# Nanobody variants against protein-L-isoaspartate carboxylmethyltransferase

The target is protein-L-isoaspartate carboxylmethyltransferase from Microbacteriaceae.

Target sequence: MPFRSKDTLQAWLAEFDASGAAGGGVAFVAEQDPVDGVDSGLVIFPLANATTSVYLAPRAVGEPDWRVTFEAQPEVTELSPEAVYELSSELMHAADLCAFLQRKSVEHMAQLAADAQN

Starting nanobody, numbered sequentially along the chain: EVQLVESGGGLVQPGRSLTLSCAASGFTSSNAGMGWYRQAPGKQRELVAAIFKPVPGAADSVKGRFTISRDNAKNSIYLQMNSLRPEDTALYYCALFGLVLVGGEWVLEAYWGQGTQVTVSS

Modelled complex:
């Protein structure tokens, strides 16, 4: 069983969106095939002001640490100064979501320790 | 071997503050989390707050009142408890936990301290 189920990730995204964070509702959980011992966790964060694909995922299997990954962009990106400011806001939101998912993951792992003791 | 020593418990009046400390020894993994838990008589042990690297988290019941922090130089974590209430009365435990791969499956491994008593009473 994965450390975090898809349903768990979807619930965490819904909680983040309900918090009123700017840009809420942008990210979504990607479909992945389960693999024994693999932590379920892939969150897609579309950027409006870039063609670069961005996703959030745990740093390694079984870790509560999350990372924002920028894939190689398919095309040259040219932006006006205003669009660059807008992109910076999107990146701040991606960082906020990543930090949130990491916090939820720490709490989840700590709760598993309590459950094992009980 | 891993040892966790809690301190700082005691008897305090409602509304007051208290700081718990937990010193860890015999452990060097950077991928382990640490946390504070509490157990009142007749109840199950419950998570209070946890920290992994610099990322803290806390249970909903104590958010805004309790804060976990870490001192890497002393290999210690702390629990700052503010606005204490009688329902916070419990034995408070420090734990160190991490996931390890055993036979192709991720398994939680945890180590526990002996606990420090916090009593909130008039």
């Amino acid at each position: 069983m994965p450390f975090r189920s898809k349903d768990t990730l979807q619930a965490w995204l819904a909680e983040f969106d309900a918090s009123g964070a700017a840009g809420g509702g942008v990210a979504f959980v990607a479909e992945q095939d389960p693999v024994d011992g693999v932590d379920s966790g892939l969150v897609i964060f579309p950027l409006a002001n870039a063609t670069t694909s961005v996703y959030l995922a745990p740093r390694a299997v079984g870790e509560p640490d999350w990372r924002v990954t920028f894939e190689a962009q398919p095309e040259v990106t040219e932006l006006s100064p205003e669009a660059v400011y807008e992109l910076s806001s999107e990146l701040m939101h991606a960082a906020d979501l990543c930090a949130f998912l990491q916090r939820k993951s720490v709490e989840h792992m700590a709760q598993l320790a309590a459950d094992a003791q009980n | 071997e891993v040892q966790l020593v809690e301190s700082g418990g005691g008897l305090v009046q409602p509304g007051r503050s208290l700081t718990l400390s937990c010193a860890a020894s015999g452990f060097t993994s950077s991928n382990a989390g640490m946390g504070w838990y509490r157990q009142a008589p007749g109840k199950q042990r419950e998570l209070v707050a946890a920290i992994f690297k610099p990322v803290p988290g806390a249970a909903d019941s104590v958010k805004g009142r309790f804060t976990i922090s870490r001192d890497n130089a002393k290999n210690s974590i702390y629990l700052q408890m503010n606005s204490l209430r009688p329902e916070d009365t419990a034995l408070y435990y420090c734990a160190l936990f991490g996931l390890v791969l055993v036979g192709g499956e991720w398994v939680l491994e945890a180590y526990w301290g002996q606990g420090t008593q916090v009593t909130v009473s008039s």

All structures and effects on binding described here are computed predictions, not laboratory measurements.

## Round 1: F52R

The binder's Phe52, in CDR2, rests against target Pro64, Asp65 and Val106. Carrying F52R, the binder is predicted to attach about as firmly as the start, which remains the current lead. Arg52 keeps the Pro64 and Val106 contacts and forms a salt bridge with Asp65. Packing lost elsewhere, on target Gln102 and Ala113, may offset that gain.

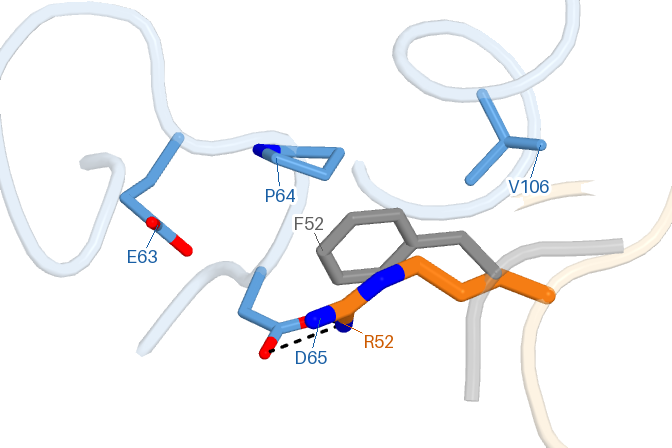
F52R, with the old side chain gray, the new one orange, and target Glu63, Pro64, Asp65 and Val106 blue. The close-ups each come from a single predicted structure, whose polar contacts are dashed; the description keeps to bonds found in a majority of the models.

## Round 2: L108Y

Leu108 in CDR3 lies on the target helix at Leu112 and Ala113. The binder with L108Y is expected to roughly match the current lead. Tyrosine preserves that packing and hydrogen-bonds to the target backbone at Met109 and Ala113. Losses elsewhere, including the hydrogen bond from binder Trp112 to target Gln117, may cancel the benefit.

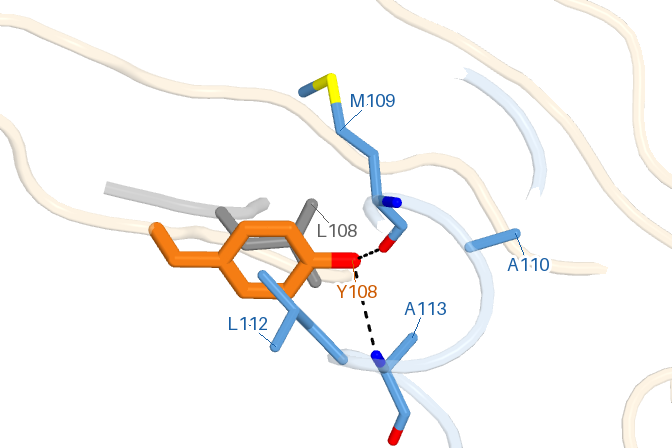
L108Y beside target Met109, Ala110, Leu112 and Ala113.

## Round 3: P56Y and L99M

Pro56 in CDR2 grazes target Arg103, while Leu99 in CDR3 contacts target Phe3, Gly62 and Met109. Relative to the current lead, P56Y and L99M together make a roughly equivalent binder in the prediction. Tyr56 still only grazes Arg103, and Met99 retains just Gly62. New contact between binder Val55 and target Val106 may partly compensate.

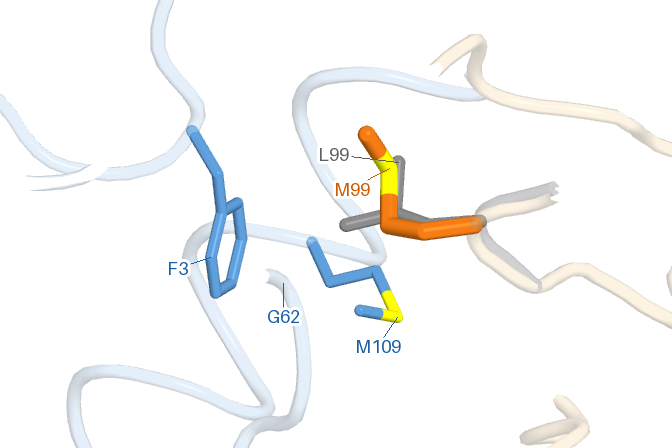
L99M with target Phe3, Gly62 and Met109.

## Round 4: A58I

Ala58 in CDR2 hydrogen-bonds through its backbone to target Glu107. Applied to the current lead, A58I is predicted to be essentially binding-neutral. Isoleucine keeps the bond, and its side chain finds no partner, which probably explains the indifference.

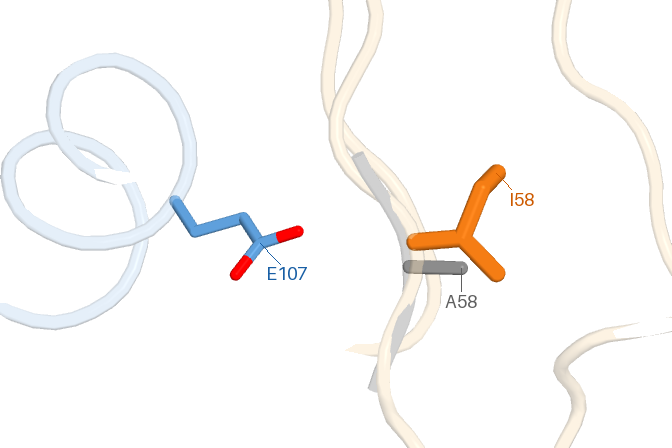
A58I next to target Glu107.

## Round 5: L108D

This swap puts a negative charge where binder Leu108 meets target Leu112 and Ala113. Carrying L108D, the binder is expected to attach less firmly than the current lead, so leucine stays. Asp108 makes no lasting contact. Binder Phe97 also loses target Ala113, and binder Leu99 loses target Phe3 and Gly62. A short, charged side chain likely suits this nonpolar patch poorly, whereas leucine or tyrosine can cover it.

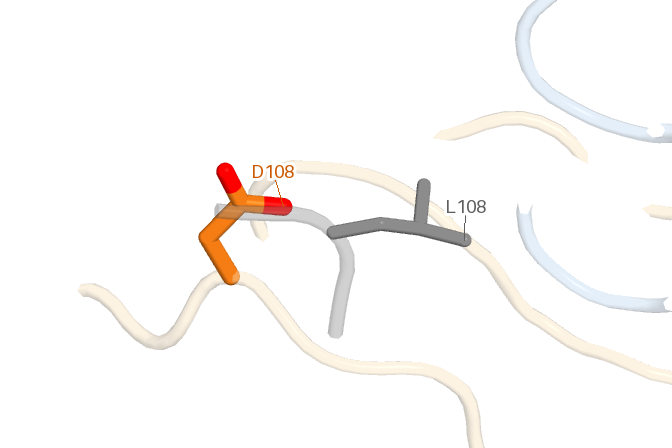
L108D, with the old binder overlaid on the new pose and no target residue close enough to draw.

## Round 6: G57E

Gly57 in CDR2 brushes target Arg103 and Glu107. The binder with G57E comes out about level with the current lead in predicted binding. Glu57 forms a salt bridge with Arg103 but also sits near the negative Glu107, so attraction and repulsion may balance.

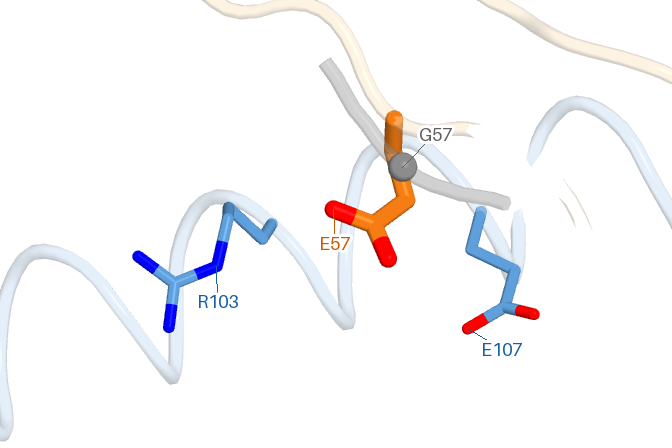
G57E with target Arg103 and Glu107.

## Round 7: P56L and G98N

Binder Pro56 and Gly98 make only glancing contact, with target Arg103 and Met109 respectively. Relative to the current lead, P56L with G98N gives a binder of similar computed strength. Leu56 stays marginal, and Asn98 has no stable partner. Elsewhere, packing gained on target Val106 may balance packing lost on Ala113 and Gly62.

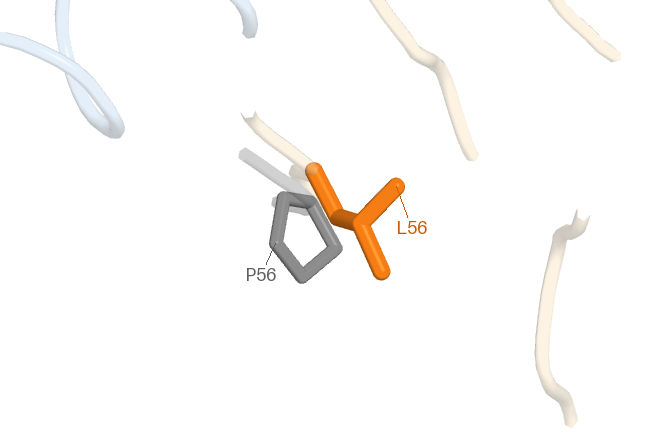
P56L, with no target residue near enough to show.

## Round 8: W106Y

Trp106 in CDR3 leans on Val61 in a target loop. Applied to the current lead, W106Y has little effect on modelled binding. Tyrosine reaches target Val38 and Gly62 as well as Val61, so wider contact alone does not appear to be enough.

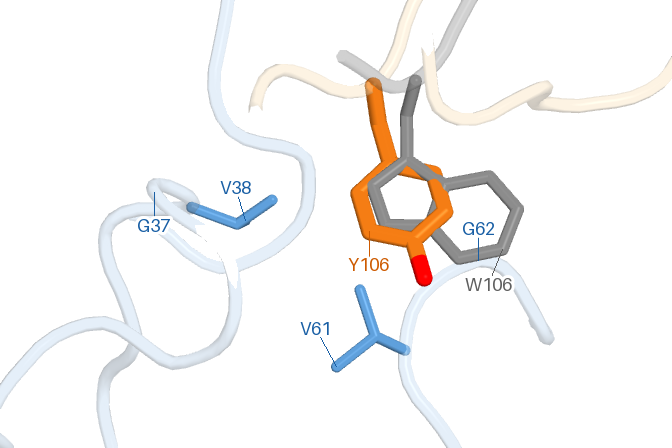
W106Y among target Gly37, Val38, Val61 and Gly62.

## Round 9: W106L

The same binder tryptophan, resting on target Val61, now becomes leucine. Carrying W106L, the binder is predicted to attach more firmly, and it becomes the current lead. Leu106 touches target Val38, Val61 and Gly62, just as tyrosine does, so the contacts do not explain the difference. A compact aliphatic side chain may fit these loops more comfortably than either aromatic one.

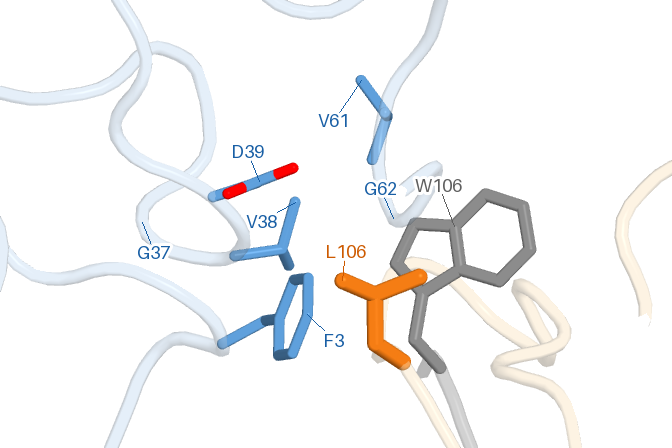
W106L among target Phe3, Gly37, Val38, Asp39, Val61 and Gly62.

## Round 10: V55I

In the new lead, Val55 of CDR2 contacts target Gln102. The binder with V55I is expected to perform much like the current lead. Ile55 additionally reaches target Asp65, Arg103 and Val106, but the extra contact brings no clear advantage, and valine stays.

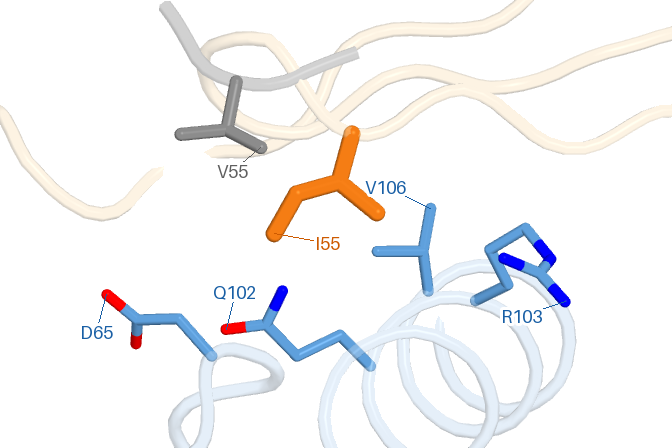
V55I with target Asp65, Gln102, Arg103 and Val106.

## Round 11: P56T

Binder Pro56 has no persistent target contact in this lead. Relative to the current lead, P56T yields a binder modelled as about equivalent. Thr56 merely skims target Arg103, probably too lightly to matter.

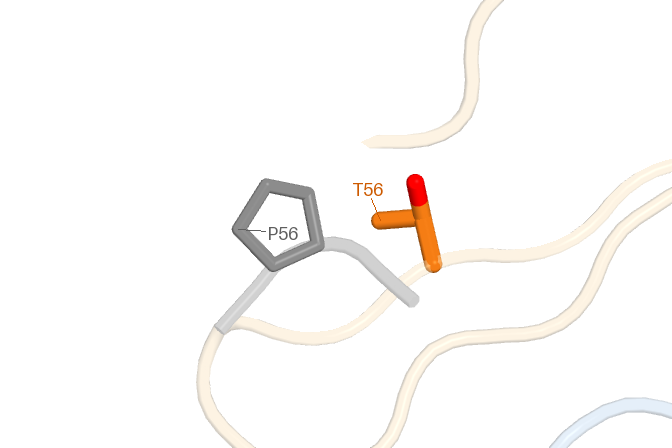
P56T, with no target residue in drawing range.

## Round 12: G57A

Binder Gly57 likewise lacks a steady partner here. Applied to the current lead, G57A is computed to be close to binding-neutral. Alanine settles against target Val106 and Glu107, though a methyl group may bury too little surface to help.

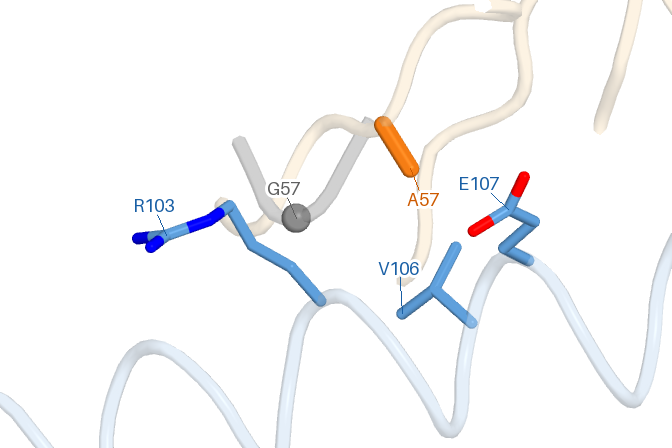
G57A near target Arg103, Val106 and Glu107, with the old binder superimposed on the new pose.

## Round 13: A58L

Binder Ala58 now only brushes target Glu107. Carrying A58L, the binder is predicted to hold on about as firmly as the current lead. Leucine engages Glu107 no further, suggesting, as isoleucine does, that bulk here goes unused.

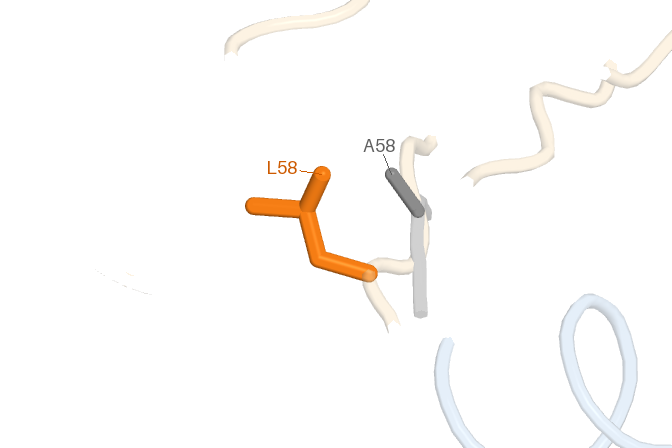
A58L, with the old binder overlaid on the new pose and no target residue close enough to show.

## Round 14: P54T

Pro54 in CDR2 makes no consistent contact with the target. The binder with P54T is predicted to outbind the current lead and replaces it, retaining W106L. Thr54 has no consistent contact either, so the contacts leave the gain unexplained. Removing proline's backbone constraint might let the loop settle more favorably.

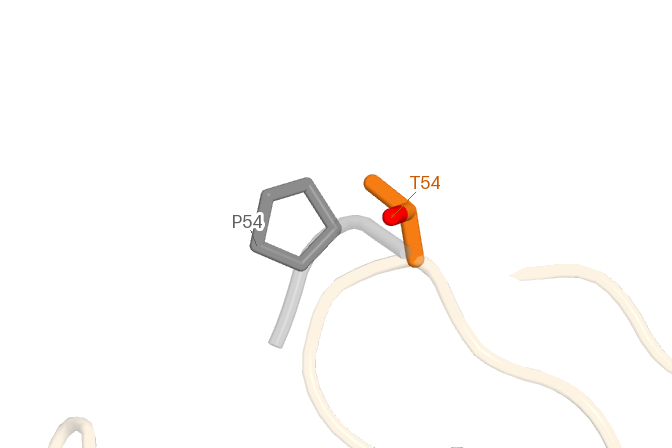
P54T, with no target residue near enough to draw.

## Round 15: G57A

With Thr54 in place, binder Gly57 lightly touches target Val106 and Glu107. Relative to the current lead, G57A makes a binder of about equal predicted affinity. Ala57 sits against both residues, and binder Leu47 gains contact with Glu107. The backbone hydrogen bond from binder Ala58 to Glu107 disappears, perhaps evening the trade.

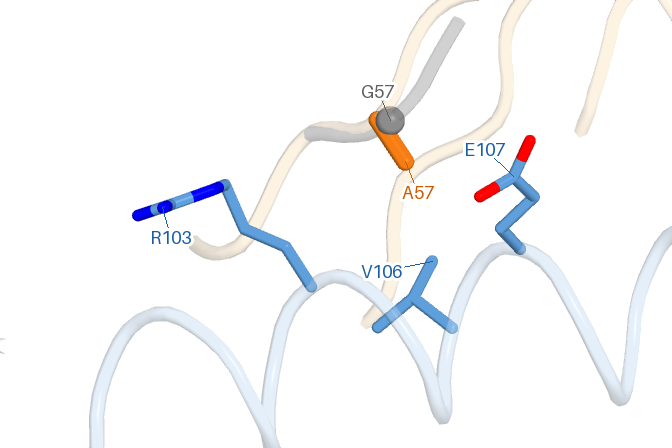
G57A beside target Arg103, Val106 and Glu107.

## Round 16: F97W

Phe97 in CDR3 covers Met109, Ala110 and Ala113 on the target helix. Applied to the current lead, F97W is predicted to disfavor binding and is dropped. Trp97 touches the same residues, but binder Leu106 loses target Gly62. The larger ring may crowd the site and shift CDR3.

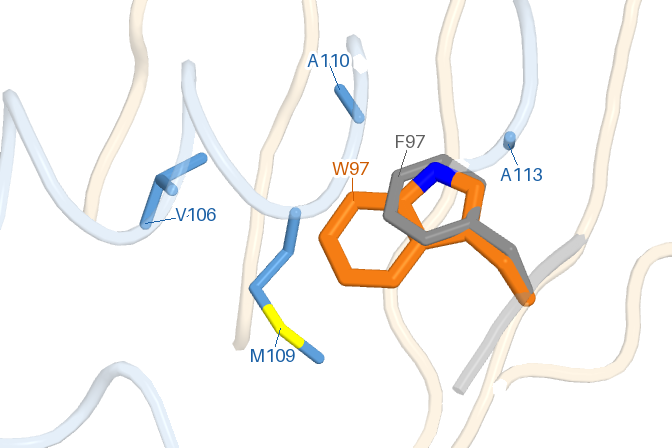
F97W against target Val106, Met109, Ala110 and Ala113.

## Round 17: F97M

Methionine now replaces binder Phe97 over target Met109, Ala110 and Ala113. Carrying F97M, the binder is expected to attach with much the same firmness, so the current lead stands. Met97 gives up Ala110, and binder Leu99 loses Met109. The flexible, nonpolar chain probably still fills the site adequately without crowding it.

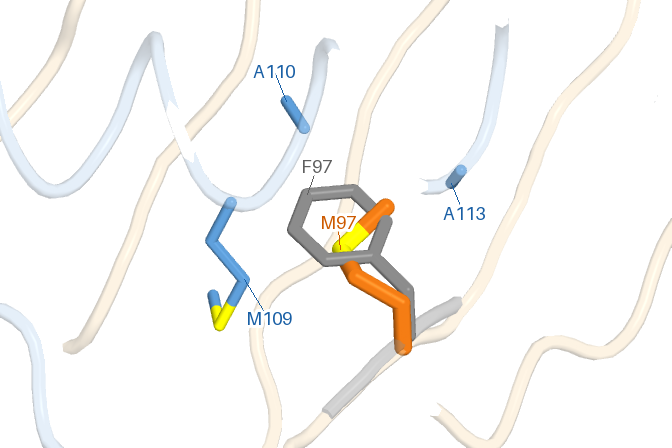
F97M against target Met109, Ala110 and Ala113.

## Round 18: V55I and P56T

In the current lead, binder Val55 contacts target Gln102, Arg103 and Val106, while binder Pro56 grazes Arg103. The binder with V55I and P56T is predicted to outbind that lead, and both swaps are kept. Ile55 trades Arg103 for target Asp65, and Thr56 remains peripheral. Binder Ala58 loses its hydrogen bond to target Glu107, and binder Lys63 approaches the like-charged Arg103, so the contacts offer no clear explanation. Each swap alone is about neutral before P54T enters, so the gain may depend on their pairing, on Thr54, or on both.

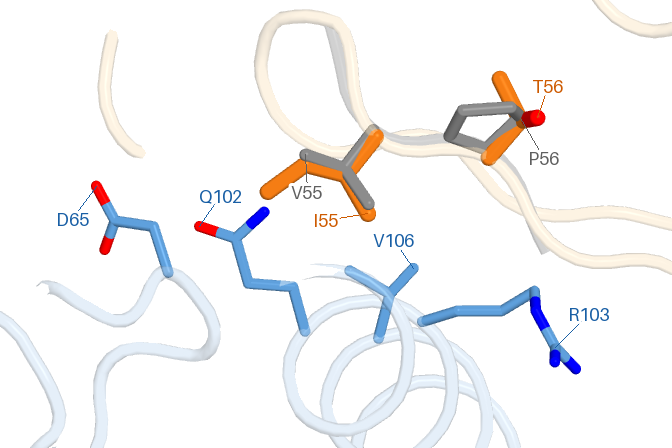
V55I and P56T with target Asp65, Gln102, Arg103 and Val106.

## The resulting design

The best design overall carries P54T, V55I, P56T and W106L. It is predicted to bind far better than the start, and its interface is modelled with confidence.

Final sequence: EVQLVESGGGLVQPGRSLTLSCAASGFTSSNAGMGWYRQAPGKQRELVAAIFKTITGAADSVKGRFTISRDNAKNSIYLQMNSLRPEDTALYYCALFGLVLVGGELVLEAYWGQGTQVTVSS

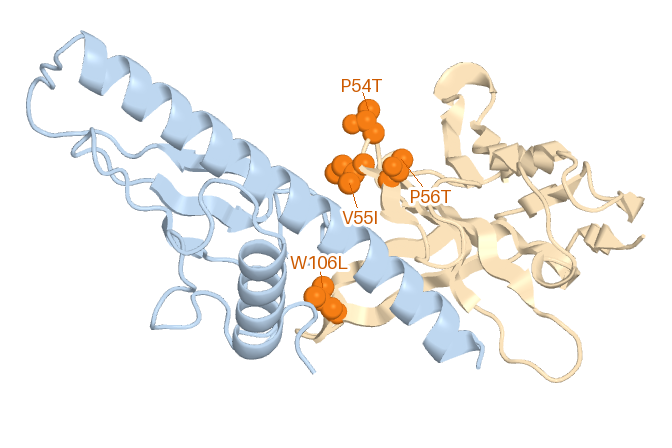
The whole final complex, with the target pale blue, the binder pale orange and the side chains that differ from the start as orange spheres.

## What this target wants from a binder

The predictions favor nonpolar cover for the target helix from Met109 to Ala113. Binder position 97 accepts phenylalanine or methionine, and position 108 accepts leucine or tyrosine. Against the target loops, leucine is preferred at binder position 106 over either aromatic residue tried, while binder Leu99 spans loops and helix.

The binder's framework residues Tyr37, Gln44, Arg45, Leu47 and Trp112 add packing and hydrogen bonds between target Ala110 and Asn118, though no round tests them.

In CDR2, Phe52 packs beside target Asp65, with arginine a comparable alternative, and binder Lys53 supplies a salt bridge to that aspartate. The predictions favor Thr54, Ile55 and Thr56 together in this loop, while the larger side chains tried at 57 and 58 bring no clear gain.

The swaps to avoid, on these predictions, are aspartate at binder position 108 and tryptophan at 97, which suggests keeping charge and excess bulk off the helix's nonpolar face. New salt bridges to target Asp65 or Arg103 do not by themselves improve predicted binding.